Replacements in a nanobody against ADP-ribosyl-(dinitrogen reductase) hydrolase

The target is ADP-ribosyl-(dinitrogen reductase) hydrolase from Pseudomonadota.

Target sequence: MSGENDDPFLISARVRQKLADKHNVVPAEVEQCFLNFNGSQFLEDEREEHRTDPSTKWFISETDSGRLLKICFMFYEDRQKFAIKSAFEPNKAEIEMFFKAK

Starting nanobody, numbered sequentially rather than by an antibody scheme: QVQLQESGGGLVQPGGSLRLSCAASGSISGMHSLGWYRQDPGKGRELVALIWDDDSTAYAGSVKGRFTISRDNAKNTVYLEMSSLKPEDTAVYYCNARKKYSDGRWQAFWGQGTQVTVSS

The two are predicted to dock like this:
């Protein structure tokens, strides 16, 4: 996917602060998780309490250092951007759920 | 610094079994998790199985019920028992160890890989 130098990720100042404060996650780790993702299907969780438009999607991948993260995002087709909603270390049940669905 | 070396790969017929071993040059008992990954040419690395420090495990859906990860801390060795092998299991299999440091940093250790080929 050749970009035109545009950053495909949207991480707002509020989300950056939440990731740092609550989860000790930096934007580079989120980007690494996308790059290291093997092209499997992103999952949607329509059972979440808050539905979004576009729908929130998620996956589990690893950073370059081997850290596993669950990444939650919305994809805006008109802008071709991944808007990051959350990123954190998944618990074992979340890991199992993701790999079972693969 | 821990070095990982896989062995036990080879050519096997569909429905067959293999046991992969991963010998570590140092203690594996301090690792947050140990795992096996696999990779086809031109594709990304895919997690196959994980075992955590409390011996709980997780498996990719495509291998659950057919593969079993285990470890022997006294021998610093991780195993992957593979049964009911299918052609789609053909890949280079990599051993992995993850360490989490008290300051929150992570470090991954990787083996060089062992080829598994399932072909009739």
């Amino acid at each position: 996917m050749s970009g035109e130098n545009d950053d495909p990720f949207l991480i707002s100042a509020r989300v950056r602060q939440k990731l740092a404060d609550k989860h000790n996650v930096v934007p580079a780790e989120v980007e690494q998780c996308f790059l290291n993702f093997n092209g499997s299907q992103f999952l949607e969780d329509e059972r979440e309490e808050h539905r979004t438009d576009p729908s929130t999607k998620w996956f589990i991948s690893e950073t370059d250092s081997g850290r596993l993260l669950k990444i939650c995002f919305m994809f805006y087709e008109d802008r071709q951007k991944f808007a990051i909603k959350s990123a954190f270390e998944p618990n074992k049940a979340e890991i199992e759920m993701f790999f079972k669905a693969k | 610094q821990v070095q990982l070396q896989e062995s036990g790969g080879g050519l096997v017929q569909p429905g067959g079994s293999l046991r992969l071993s991963c010998a570590a040059s140092g203690s594996i008992s301090g690792m947050h998790s140990l795992g096996w990954y696999r990779q086809d040419p031109g594709k990304g690395r895919e997690l196959v199985a994980l075992i955590w420090d409390d011996d709980s495990t997780a498996y990719a859906g495509s291998v659950k019920g057919r593969f079993t990860i285990s470890r022997d801390n006294a021998k610093n060795t991780v195993y992957l028992e593979m049964s009911s092998l299918k052609p789609e299991d053909t890949a280079v299999y990599y051993c992995n160890a993850r360490k989490k440091y008290s300051d929150g940093r992570w470090q991954a250790f990787w083996g060089q890989g062992t080829q598994v080929t399932v072909s009739s």

Every structure and binding outcome here is a computed prediction, not a measurement.

1. After the replacement A108S in the binder's CDR3, does predicted binding go down? Yes, it goes down, and the starting design remains the baseline. A108 makes a backbone-to-backbone hydrogen bond with target S65, whereas the variant cannot be placed reliably on the target. Serine has the same backbone groups, so this contact does not explain the loss.

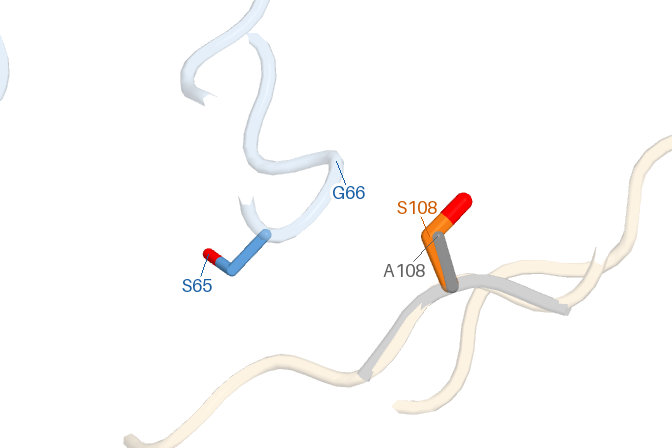
A108S beside target S65 and G66, with the old side chain gray, the new one orange and target residues blue. Here and below, any dashes link polar atoms that lie close in one sampled model; the discussion ignores those that don't recur across predictions.

2. What is the likely effect of R98K in CDR3? A predicted gain in binding, making this variant the baseline. Lysine keeps arginine's salt bridge with target E62 and hydrogen bond to the G66 backbone, but rests against G66 instead of L68. Elsewhere, the binder's T57 backbone bonds to target K92, while binder A58 packs against target E96 and binder K64 pairs with its charge. Binder D54 and S56 release target K92, and binder K100 releases target E89. The gain may reflect this wider resettling.

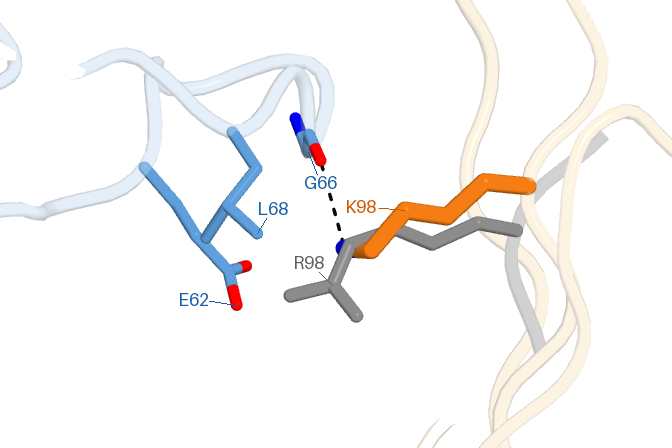
R98K with target E62, G66 and L68.

3. Say we put W52F into CDR2: gain, loss or no real change? No real change is predicted, and the baseline stays. Either ring lies against target K92 and I95, suggesting that the smaller one suffices. Binder D54 regains its salt bridge to target K92, and binder K100 and W106 make polar contacts with target E89, while the T57 bond disappears.

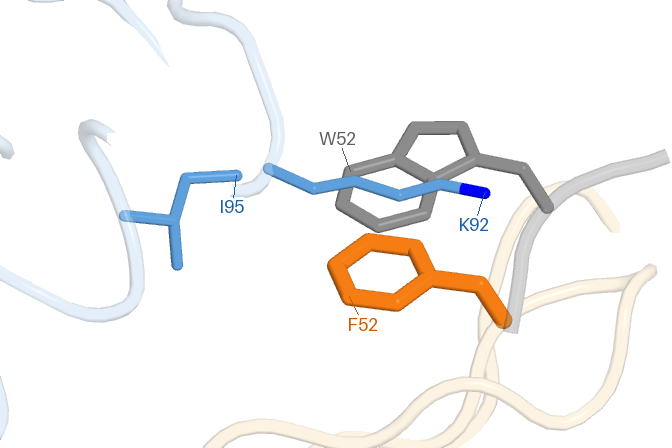
W52F with target K92 and I95.

4. Does Q107L in CDR3 reduce the binder's predicted affinity? Yes, it does, so Q107 stays. Both side chains only graze target S65, and the variant even restores the salt bridge from binder K100 to target E89. The contacts leave this loss unexplained.

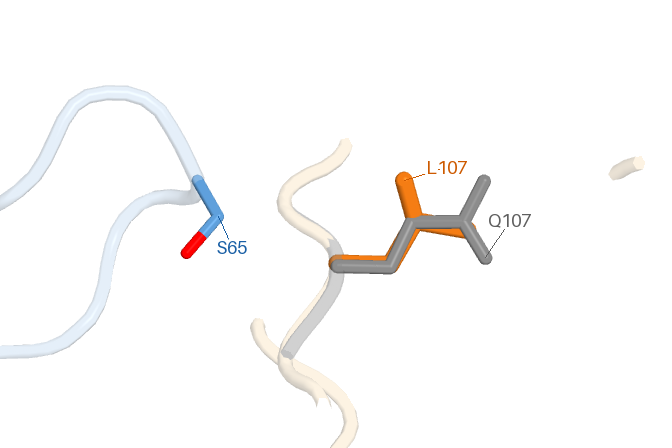
Q107L with target S65.

5. After A58K in CDR2, does modeled binding fall? Yes, sharply, and the replacement is dropped. A58 sits against I95 and E96 on a target helix, but the lysine variant finds no dependable pose. Although target E96 offers an opposite charge, a long, charged side chain may fit poorly beside the nonpolar I95.

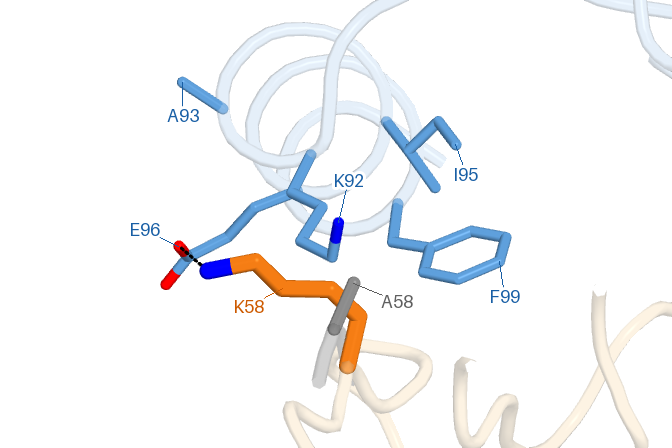
A58K with target K92, A93, I95, E96 and F99.

6. What is the likely effect of A58I at the same position? A gain in predicted binding, and the baseline now carries R98K and A58I. Isoleucine keeps the contacts with target I95 and E96 and also reaches F99, probably covering the helix's hydrophobic surface better than alanine. Binder D54 and S56 reconnect with target K92 as T57 lets go, and binder S62 forms a backbone hydrogen bond with target K102.

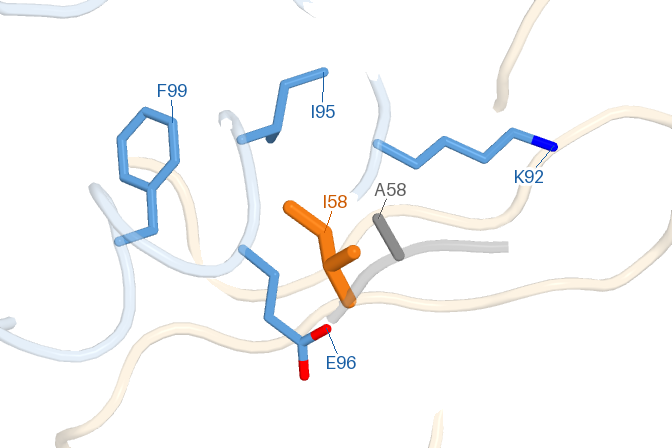
A58I with target K92, I95, E96 and F99.

7. Suppose CDR3 receives K98F: gain, loss or no real change? A large predicted loss, so K98 stays. Lysine pairs with target E62 and donates a hydrogen bond to the G66 backbone. A phenyl ring can do neither, which may be why the variant has no convincing placement.

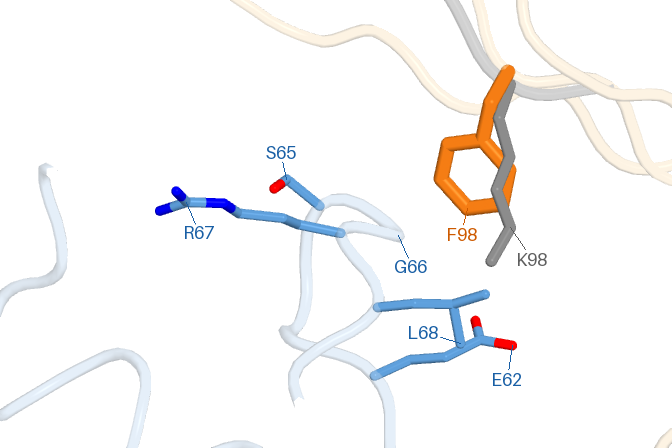
K98F laid onto the earlier design's pose, with target E62, S65, G66, R67 and L68.

8. Do W52F and S56D in CDR2, together with A108S in CDR3, reduce predicted affinity? No, they raise it, and all three enter the baseline. D56 packs against target K92 and forms a salt bridge where serine made a hydrogen bond. F52 keeps target K92 but leaves I95, S108 retains the backbone bond to target S65, and binder I58 now also touches K92. The added charge pairing is a plausible help, but no replacement can be credited separately. On earlier baselines W52F was neutral and A108S harmful, so context appears to matter.

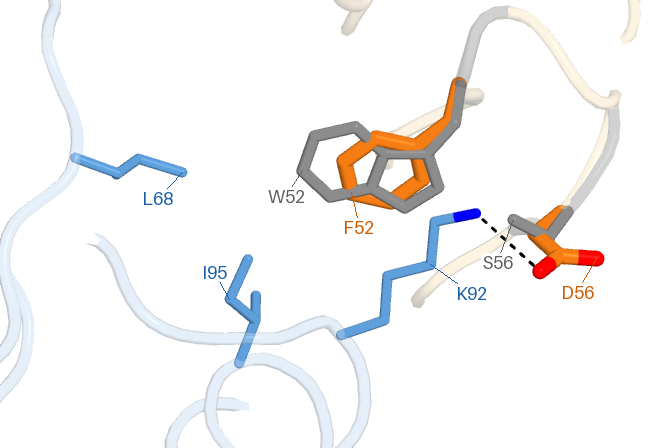
W52F and S56D with target L68, K92 and I95.

9. After D54S in CDR2, does predicted binding go down? Yes, a long way, and D54 is kept. Its salt bridge with target K92 becomes a hydrogen bond from neutral serine. This suggests that the baseline depends on the negative charge here, although the R98K variant improved while losing that bridge.

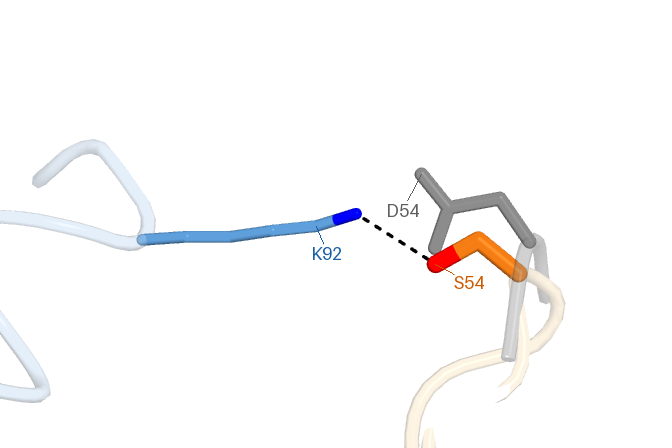
D54S with target K92.

10. What should we expect from K98N in CDR3? A large loss in computed binding, leaving the baseline unchanged. The variant yields no trustworthy pose. Asparagine is polar but short and uncharged, so it probably cannot replace lysine's links to target E62 and G66.

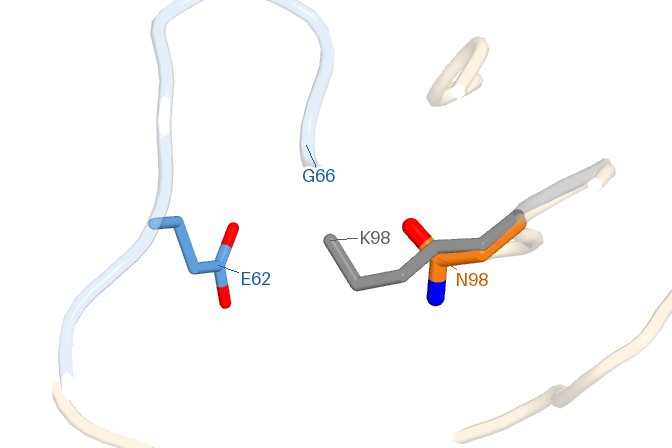
K98N laid onto the earlier design's pose, with target E62 and G66.

11. Say we introduce F52N into CDR2: gain, loss or no real change? A large predicted loss, so F52 remains. Its ring lies against target K92, while with asparagine the binder's placement becomes uncertain. Since tryptophan and phenylalanine both serve here, the position seems to need a broad nonpolar face against that lysine's hydrocarbon stem.

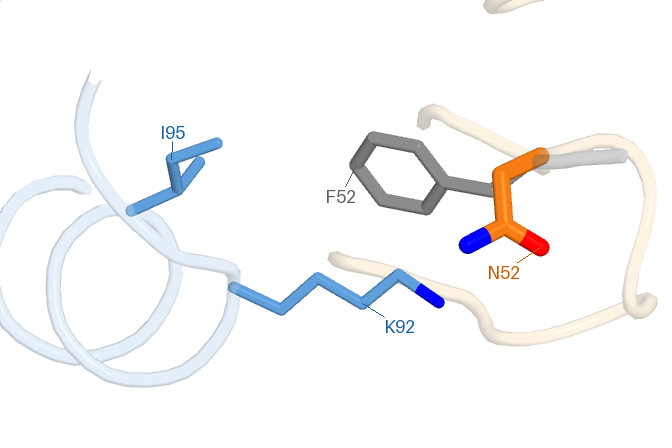
F52N laid onto the earlier design's pose, with target K92 and I95.

12. Does L50R in CDR2 reduce modeled affinity? Yes, it does, and L50 stays. Leucine lightly brushes target L68 and I95, whereas arginine just reaches target E62 without forming a salt bridge. Binder K64 gains packing against target K100, but binder I58 loses target K92. The cost may come from putting a poorly paired charge near nonpolar residues.

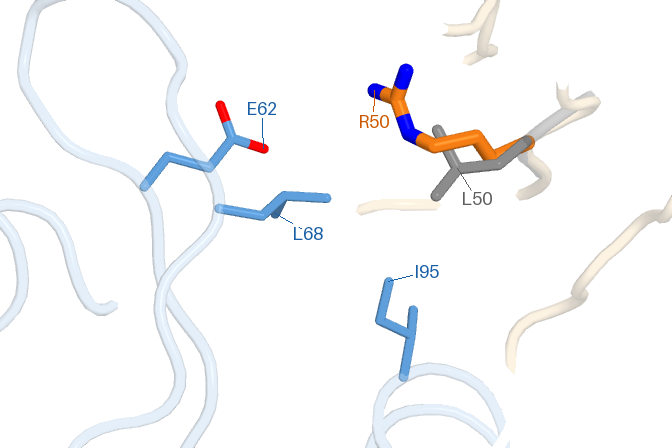
L50R with target E62, L68 and I95.

13. After D54G in CDR2, does computed binding drop? Yes, steeply, and the baseline holds. Glycine gives up the salt bridge with target K92 and makes no consistent contact in its place. As with serine, the missing charge is a likely cause, and extra loop flexibility may add to it.

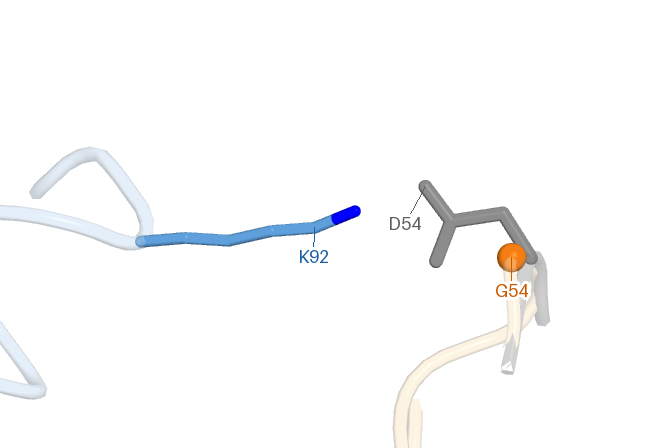
D54G with target K92.

14. What is the likely effect of D54W? A large loss in predicted binding, so aspartate stays. Tryptophan forms no lasting contact to replace the bridge to target K92. Binder F52 also leaves K92, and binder K64 loses its salt bridge with target E96. Bulk apparently cannot substitute for charge and may disturb other contacts.

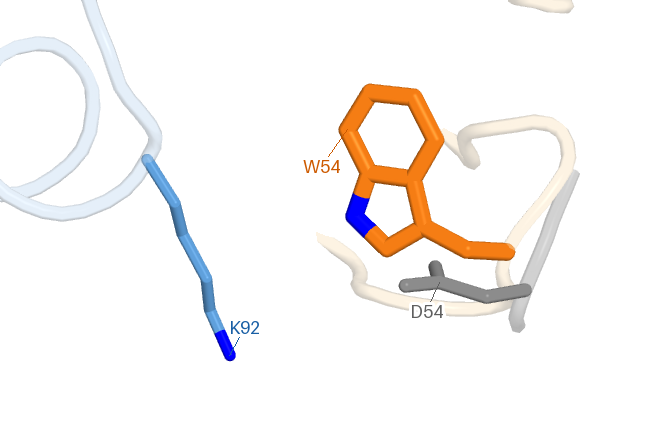
D54W with target K92.

15. Suppose we combine I58Q in CDR2 with Q107E and S108A in CDR3: gain, loss or no real change? A predicted loss, and none is carried forward. Where I58 packs against target K92, I95 and E96, glutamine hydrogen-bonds to the backbone of K92 and E96 and lies against I95, E96 and F99. Binder E107 still only skims target S65, and A108 keeps the backbone bond to it. Binder L50 gains contact with target F99, but binder K64 loses its bridge to target E96. That bridge may matter, though the effects of the three replacements cannot be separated.

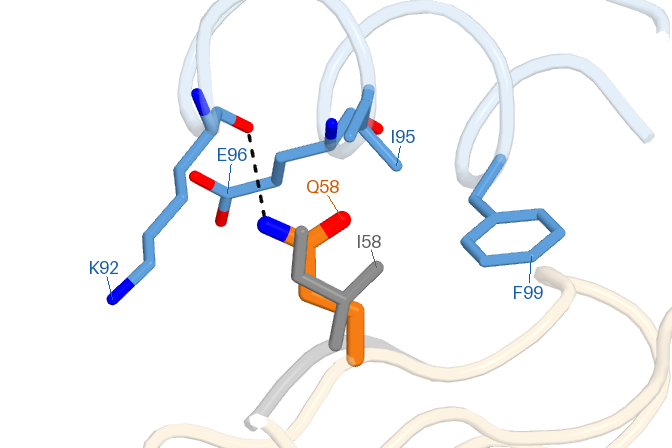
I58Q with target K92, I95, E96 and F99.

16. Does D56Y in CDR2 reduce predicted affinity? No, it leaves it about level, and the baseline keeps D56. Tyrosine still rests against target K92, trading the salt bridge for a hydrogen bond to target E96. The exchange appears roughly even, so charge seems less necessary at binder position 56 than at 54.

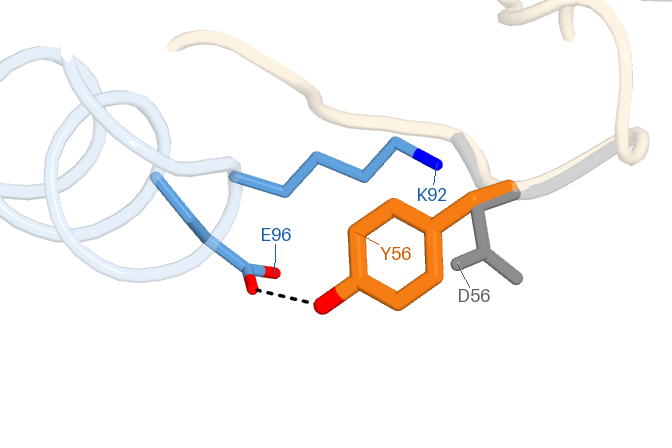
D56Y with target K92 and E96.

17. After W106L in CDR3, does modeled binding go down? Yes, greatly, and W106 is retained. Tryptophan spreads across target S65, R67 and E89 and hydrogen-bonds to E89, while the leucine variant settles into no reliable pose. Leucine's smaller surface and lack of a side-chain hydrogen-bond donor could both contribute.

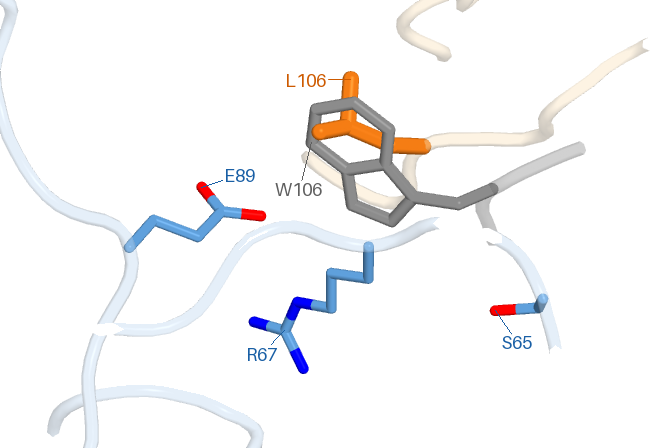
W106L with target S65, R67 and E89.

The best design overall is variant 8, which carries W52F, S56D, A58I, R98K and A108S. Its interface is confidently modeled, and it is predicted to bind far better than the starting nanobody.

Final sequence: QVQLQESGGGLVQPGGSLRLSCAASGSISGMHSLGWYRQDPGKGRELVALIFDDDDTIYAGSVKGRFTISRDNAKNTVYLEMSSLKPEDTAVYYCNAKKKYSDGRWQSFWGQGTQVTVSS

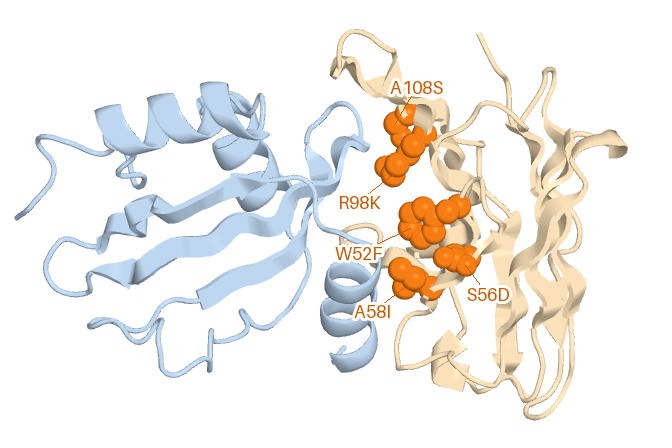
The whole final complex, with the target pale blue, the binder pale orange and side chains that differ from the start shown as orange spheres.

Against the target helix running from K92 to K100, the predictions favor a CDR2 that combines negative charge with nonpolar packing. That means aspartate at binder position 54 to pair with target K92, an aromatic ring at 52, and isoleucine at 58 beside target I95. Binder position 56 is more forgiving, accepting aspartate or tyrosine about equally.

In CDR3, they favor lysine at 98 to reach target E62 and G66, and tryptophan at 106 to cover target S65, R67 and E89. Binder position 108 holds target S65 through its backbone. The framework also takes part, although no variant tests it: binder Y37 meets target E62, binder G44 and R45 meet target N38, binder L47 and G61 meet target F99, and binder K64 pairs with target E96.

The predictions most strongly disfavor removing the binder's charge at 54 or 98, giving up the ring at 52 or 106, and placing lysine at 58. Arginine at 50 and leucine at 107 carry smaller predicted costs, even though those positions hardly contact the target.